# Nanobody substitutions against a Crocosphaera watsonii peptidase C-terminal domain protein

The target is a peptidase C-terminal archaeal/bacterial domain-containing protein from Crocosphaera watsonii, possibly a single domain of it. The binder is a 118-residue nanobody.

Target sequence: MGVLDKISNGGYRPSHDPVVNSLRDDSYRNGSISLDSGESYAIIGVCDEDCHDLDLHLYDGNGHLVDSDTSSDDTPIVQVSPRWSGSFRVKVSMPGCSDSPCYYGIGVFSR

Starting nanobody: QVQLVESGGGLVQPGGSLRLSCVASGFLSRNDVMNWFRQAPGKEREFVAGVFFLLGATYYADSVKGRFTVSRDDAKNTVYLQMNSLKPEDTGVYYCKRKNLGRRDYLWGQGTQVTVSS

The two are predicted to dock like this:
């Protein structure tokens, strides 16, 4: 059962507009996202066919790492149930892109 | 087994339009990423445009932004590439490619020829 099936079976629904951008091989980008307490979030990275490794790191407003997914796959997922509402930082890293630049998307789901 | 069949290519004058279709013989799901590539004679294949089904989000190579649009018809398991304001440098064989997320399960279509010539 793939990671996307887990999201679908867990009752998650889209909570934010998706983010689409590109990265060169072995590069990264930071973005911010406002999350609300009382919700459980799943943040999923997807990338195009030339991208075979995509990583996510999720940091809270104080810069502490909340979750990461650095496995050697193209569909990383990080999760958080914030205790307080606030801005979180999502670091998207692309260690595996065979035909740079590769496109990626970030989806945010809540339940 | 899913198969992809492209159609809609042809000969067109500069400034003209074409719409390519990529029809999948099997069910497309939210786990799919569908991309268009093109290859001109003597050149390497290059990315043109794509869509992440999970996100409903499209993305484009800089050379085609504002001229090409990806859309889909889920009932027909079809992805379209609307090509407007065509230029001679858009000439090539256009391929669609399917990637299933998380499984790296790739599939190519056979290609359809697009020729832009005055």
């Amino acid at each position: 059962m793939g990671v996307l099936d887990k999201i679908s079976n867990g009752g998650y629904r889209p909570s934010h507009d998706p983010v689409v951008n590109s990265l060169r091989d072995d590069s990264y980008r930071n973005g911010s996202i406002s999350l609300d307490s009382g919700e459980s979030y799943a943040i999923i990275g997807v990338c195009d066919e030339d991208c075979h490794d995509l990583d996510l790191h999720l940091y809270d407003g104080n810069g502490h790492l909340v979750d990461s997914d650095t496995s050697s796959d193209d569909t990383p997922i990080v999760q958080v149930s914030p205790r307080w509402s606030g801005s979180f930082r999502v670091k998207v890293s692309m260690p595996g892109c065979s035909d740079s630049p590769c496109y990626y998307g970030i989806g945010v789901f809540s339940r | 087994q899913v198969q992809l069949v492209e159609s809609g290519g042809g000969l067109v004058q500069p400034g003209g339009s074409l719409r390519l279709s990529c029809v999948a013989s099997g069910f497309l799901s939210r786990n799919d990423v569908m991309n268009w590539f093109r290859q001109a004679p003597g050149k390497e294949r290059e990315f043109v445009a794509g869509v992440f089904f999970l996100l409903g989000a499209t993305y484009y190579a800089d050379s085609v932004k504002g001229r090409f649009t990806v859309s889909r018809d889920d009932a027909k398991n079809t992805v379209y590439l609307q090509m407007n304001s065509l230029k001679p440098e858009d000439t090539g064989v256009y391929y669609c490619k399917r990637k299933n997320l998380g499984r790296r399960d790739y599939l190519w279509g056979q290609g359809t020829q697009v020729t832009v010539s005055s």

Numbering is sequential along each chain, with no antibody scheme applied. The target's site spans a strand surface that includes V20, V46 and Y103 to I106, the helical residue L4, and loops carrying the acidic D48, E49, D50 and D74. All structures and changes in binding here come from computation, not measurement.

## 1. L54H

Bearing the L54H substitution, the nanobody is predicted to bind far less strongly than the starting design. Its CDR2 residue L54 only grazes the target's L4, I44, V46 and F109, yet with histidine there the complex cannot be modelled reliably. These neighbours are all hydrophobic, so a polar ring is probably a poor match. The starting design stays.

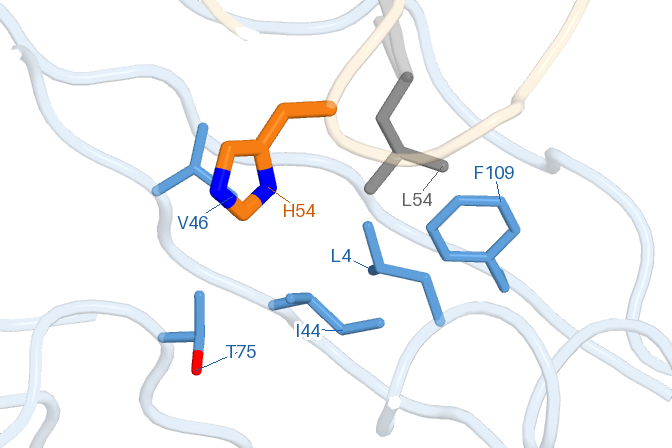
L54H beside the target's L4, I44, V46 and F109, with the old side chain in gray, the new one in orange and target residues in blue. These views use one predicted model apiece and draw its polar contacts as dashes; some don't hold up in repeat predictions, and the text doesn't count them.

## 2. V33S

After V33S, the modelled nanobody holds the target about as tightly as the best design so far. In CDR1, V33 just brushes the target's C47, and serine makes no lasting contact. Binder L101 also loses its packing on target T75, and binder R104 its hydrogen bond to the target's S72 backbone, at no apparent net cost. Valine is kept.

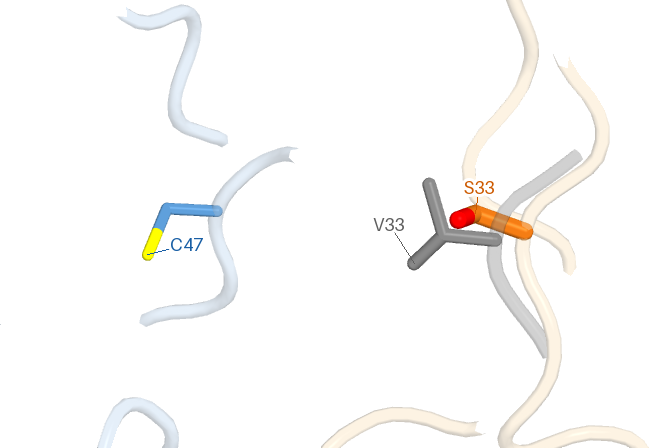
V33S next to the target's C47.

## 3. F52I

Once F52I is made, the predicted grip is much looser than that of the best design so far. The CDR2 residue F52 lies across the target's V46, C47, D48, Y104 and G105, whereas the isoleucine variant has no dependable pose. Glycine leaves a strand's backbone exposed, and a flat ring likely covers it better than a short, branched side chain. Phenylalanine stays.

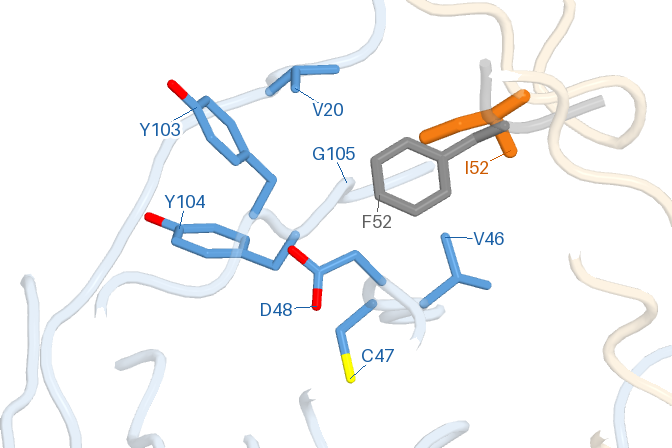
F52I among the target's V46, C47, D48, Y104 and G105.

## 4. L55Q

The calculations indicate that L55Q strongly disfavors complex formation relative to the best design so far. L55, in CDR2, rests on the target's P18, V46, G105 and I106. With glutamine, the nanobody's placement becomes uncertain. The length is similar, but an amide needs hydrogen-bond partners that this largely nonpolar patch may not supply. The substitution is dropped.

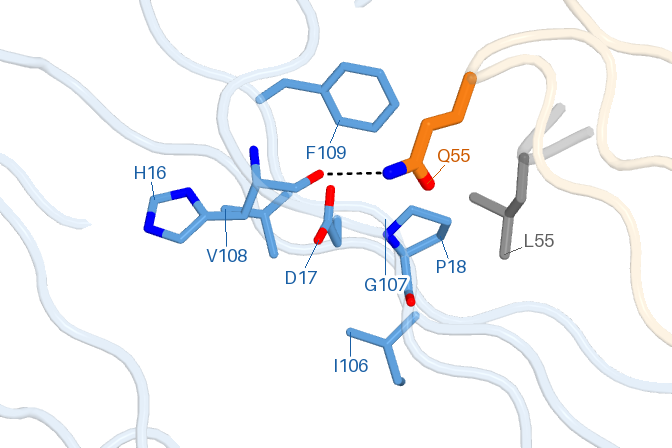
L55Q near the target's P18, I106 and G107.

## 5. F52L

The F52L variant, set against the best design so far, is predicted to be a far weaker binder. No convincing complex emerges to replace the phenylalanine's packing on the target's V46 to D48, Y104 and G105. Leucine branches differently from isoleucine and fares similarly, suggesting that hydrophobicity is not enough without the ring's breadth. F52 remains.

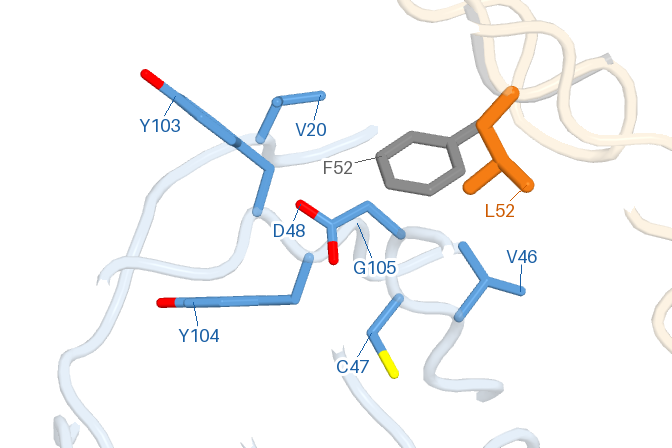
F52L, laid onto the earlier design's pose, with the target's V46, C47, Y104 and G105.

## 6. L54I

For the L54I variant, the computed verdict is a better binder than the best design so far. Where leucine only skims a hydrophobic cluster, isoleucine packs against the target's L4. Unlike histidine it stays nonpolar, and its earlier branch may seat it more snugly. The gain comes although binder K99 loses a hydrogen bond to the target's C47 backbone, and binder R104 loses those to the target's H52 and S72 backbones. L54I is carried forward.

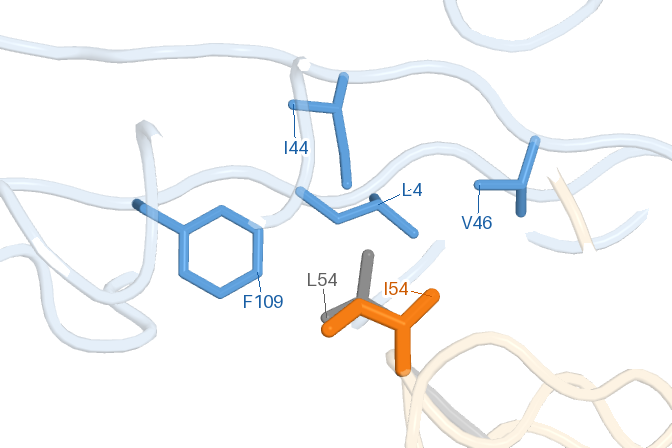
L54I with the target's L4, I44, V46 and F109.

## 7. L55G

With the L55G substitution, the nanobody is expected to bind far less strongly than the best design so far, now the L54I design. Glycine removes the side chain that covers the target's P18, V46, G105 and I106, and no trustworthy pose remains. Lost hydrophobic packing is the likely cause, perhaps compounded by a floppier CDR2. Leucine is retained.

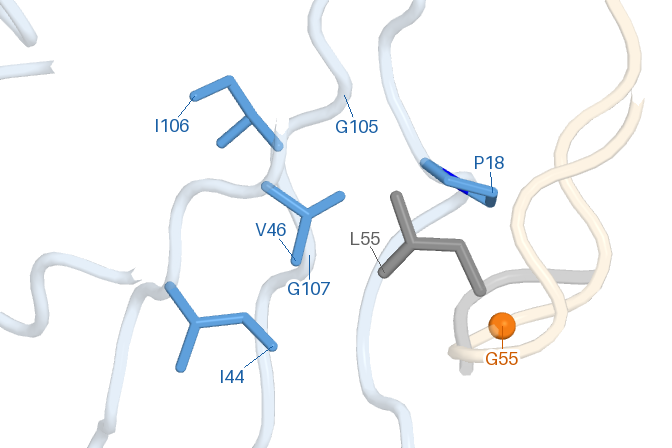
L55G, placed on the earlier design's pose, near the target's P18, V46, G105 and I106.

## 8. L55Q

After L55Q, this time alongside I54, the predicted hold is much looser than that of the best design so far. Leucine's contacts with the target's P18, V46, G105 and I106 again give way to an uncertain complex. The neighbouring isoleucine does not appear to compensate for a polar group here, and L55 stays.

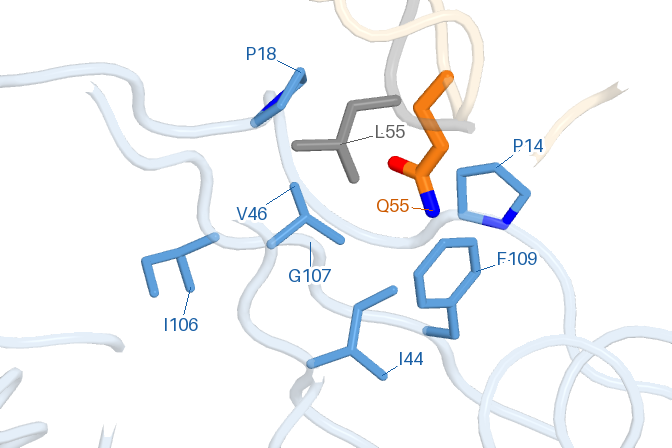
L55Q, overlaid on the earlier design's pose, with the target's P18, I44, V46 and I106.

## 9. F52I and L101M

Once F52I and L101M are made, the modelled nanobody grips far more loosely than the best design so far. Beforehand, F52 covers the target's V46, C47, Y104 and G105, and L101 in CDR3 sits on its L4, V46 and T75. Afterwards, neither position can be placed with confidence. F52I alone is similarly damaging in step 3, so little can be concluded about methionine. Neither is kept.

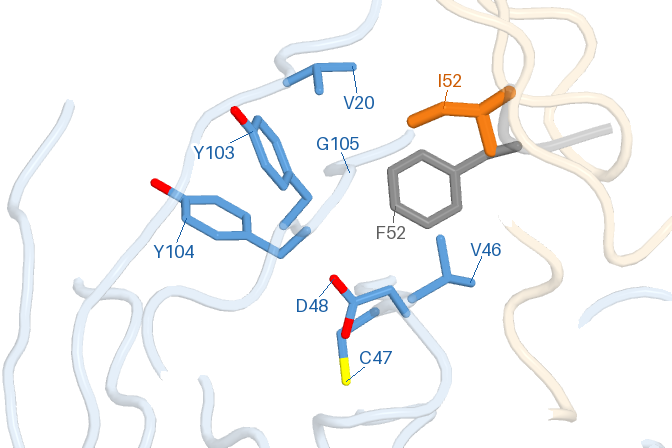
F52I with the target's V46, C47, Y104 and G105.

## 10. K97R

The calculations indicate that K97R is roughly neutral toward complex formation, compared with the best design so far. K97, at the base of CDR3, packs against the target's E49. Arginine keeps this contact and adds a salt bridge to it, while the binder's framework F37 loses its own E49 contact. The changes may cancel, and either positive side chain seems to suit this acidic loop. Lysine stays.

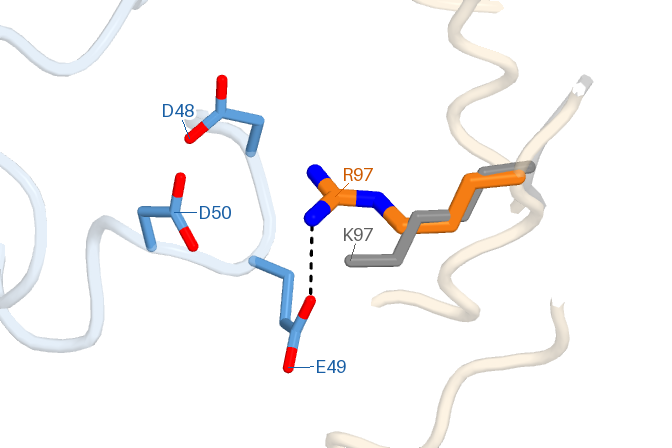
K97R beside the target's D48, E49 and D50.

## 11. N31D and Y106V

The variant with N31D and Y106V, set against the best design so far, is a stronger binder in the predictions. In CDR1, aspartate packs on the target's L4 as asparagine does. In CDR3, Y106 has no persistent contact by this point, and valine only brushes the target's E49, which binder F37 stops packing against. These small shifts do not explain the gain, and neither substitution can be credited alone. Both are carried forward.

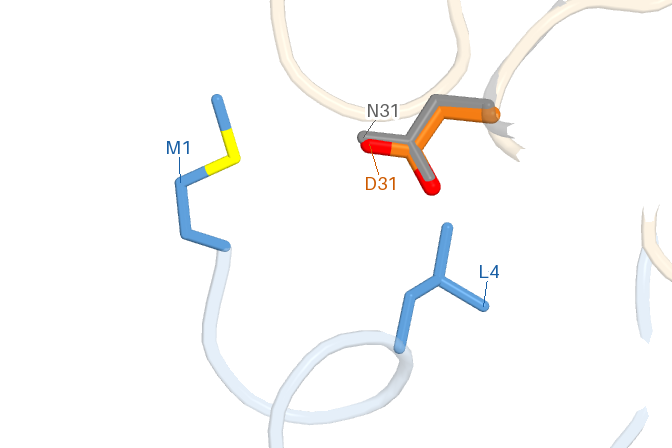
N31D near the target's M1 and L4.

## 12. L28T

For L28T, the predicted verdict is a weaker binder than the best design so far. Neither leucine nor threonine at this CDR1 position stays in touch with the target, but nearby binder R30 loses its hydrogen bond to the target's S8. Leucine may help shape the loop, although the contacts do not establish this. L28 is retained.

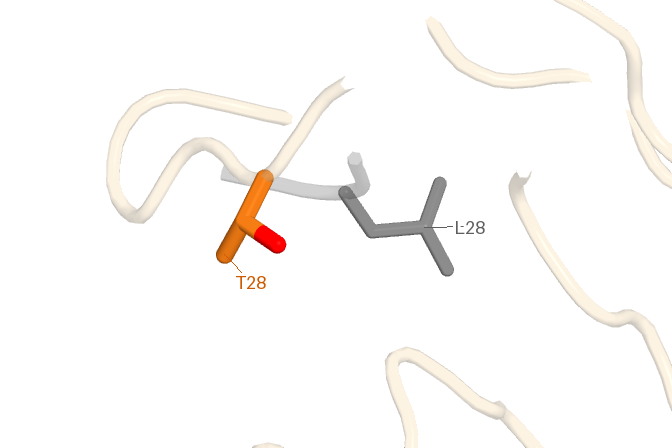
L28T, with no target residue close enough to be drawn.

## 13. F52L and Y59F

Bearing F52L and Y59F, the nanobody is computed to bind much less strongly than the best design so far. In CDR2, F52 spans the target's V20, V46, C47, Y104 and G105, while Y59 leans on its V20 and Y103. The variant yields no reliable arrangement. F52L alone has that effect in step 5, so the value of the Y59 hydroxyl remains unknown. Both substitutions are dropped.

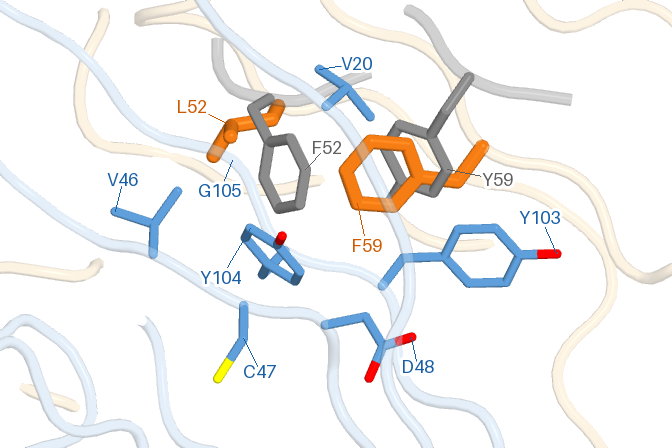
F52L and Y59F with the target's V20, V46, C47, Y103, Y104 and G105.

## 14. D32Y and L101Y

After D32Y and L101Y, the nanobody is predicted to hold the target more tightly than the best design so far. Position 32 in CDR1 has no stable target contact before or after. At 101, tyrosine keeps leucine's packing on the target's V46 and T75, trades L4 for D74, and hydrogen-bonds to the C47 backbone. A ring with a polar tip plausibly suits this border between nonpolar and acidic surfaces.

Elsewhere, binder D31 gains a hydrogen bond to the target's L4 backbone, and binder V33 settles against the target's D48 and E49. The binder's R30 loses its hydrogen bond to target S8, and its K97 loses a salt bridge to target E49. The two substitutions are not tested separately, so they share the credit and are both carried forward.

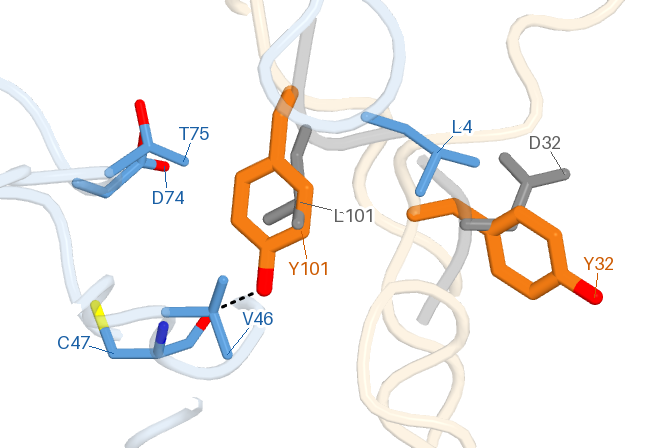
L101Y and D32Y with the target's L4, V46, C47, D74 and T75.

## 15. N35K and A57T

Once N35K and A57T are made, the expected grip is far looser than that of the best design so far. N35, in CDR1, hydrogen-bonds to the target's E49, and lysine replaces that bonding with salt bridges to D48 and E49. In CDR2, threonine keeps alanine's contact with the target's P18 and adds V20.

Around them, binder K97 switches its salt bridge from target D50 to E49, binder V33 leaves E49, and binder K99 loses a regained hydrogen bond to the target's C47 backbone. Another lysine may crowd a well-arranged polar network, but threonine could also be responsible. Neither is kept.

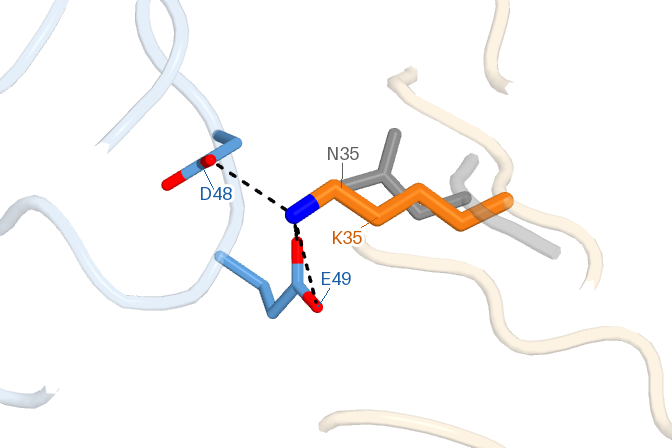
N35K beside the target's D48 and E49.

## 16. L55R

The calculations indicate that L55R heavily disfavors complex formation relative to the best design so far. Leucine here contacts the target's P18, I44, V46, G105 and I106, and with arginine the bound pose is unresolved. A long, charged side chain presumably cannot replace compact nonpolar packing, in keeping with the glutamine and glycine results. L55 stays.

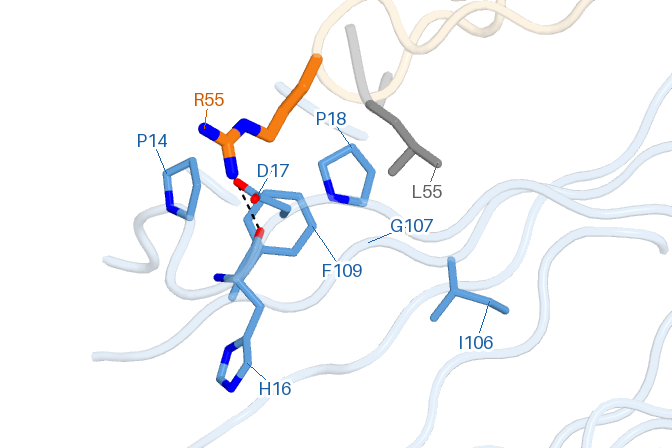
L55R near the target's H16, D17, P18 and I106.

## The best design overall

The design from step 14 is the best, carrying N31D, D32Y, L54I, L101Y and Y106V. It is predicted to bind far better than the starting nanobody, with a confidently modelled interface.

Final sequence: QVQLVESGGGLVQPGGSLRLSCVASGFLSRDYVMNWFRQAPGKEREFVAGVFFILGATYYADSVKGRFTVSRDDAKNTVYLQMNSLKPEDTGVYYCKRKNYGRRDVLWGQGTQVTVSS

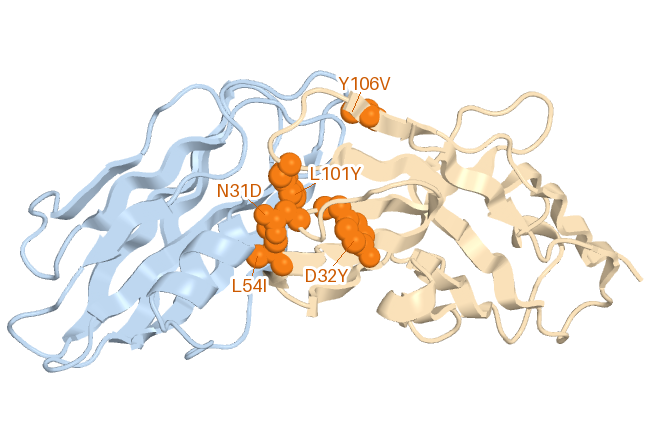
The whole final complex, with the target in pale blue, the binder in pale orange and side chains that differ from the start as orange spheres.

## What this target wants from a binder

The predictions favor a hydrophobic CDR2 laid over the target's strands. Binder position 52 prefers an aromatic ring across the target's V46, C47, Y104 and G105. Position 55 prefers leucine against the target's P18, I44, V46 and I106, and position 54 does best with isoleucine near its L4. The binder's F47 and Y59 extend this surface onto target Y103.

At the acidic loops, the favored design uses binder N35 to hydrogen-bond to target E49, and binder K97 and K99 to pair with target D50 and D74. Arginine serves about equally at 97. Binder Y101 reaches the target's C47 backbone and binder D31 its V3 and L4 backbones, though each is supported only as part of a pair of substitutions.

The predictions argue against leucine or isoleucine at binder position 52, histidine at 54, glycine, glutamine or arginine at 55, threonine at 28, and N35K combined with A57T. They favor preserving the nonpolar fit of CDR2 over adding salt bridges, which bring no predicted gain in the steps that introduce new positive side chains at the acidic loop.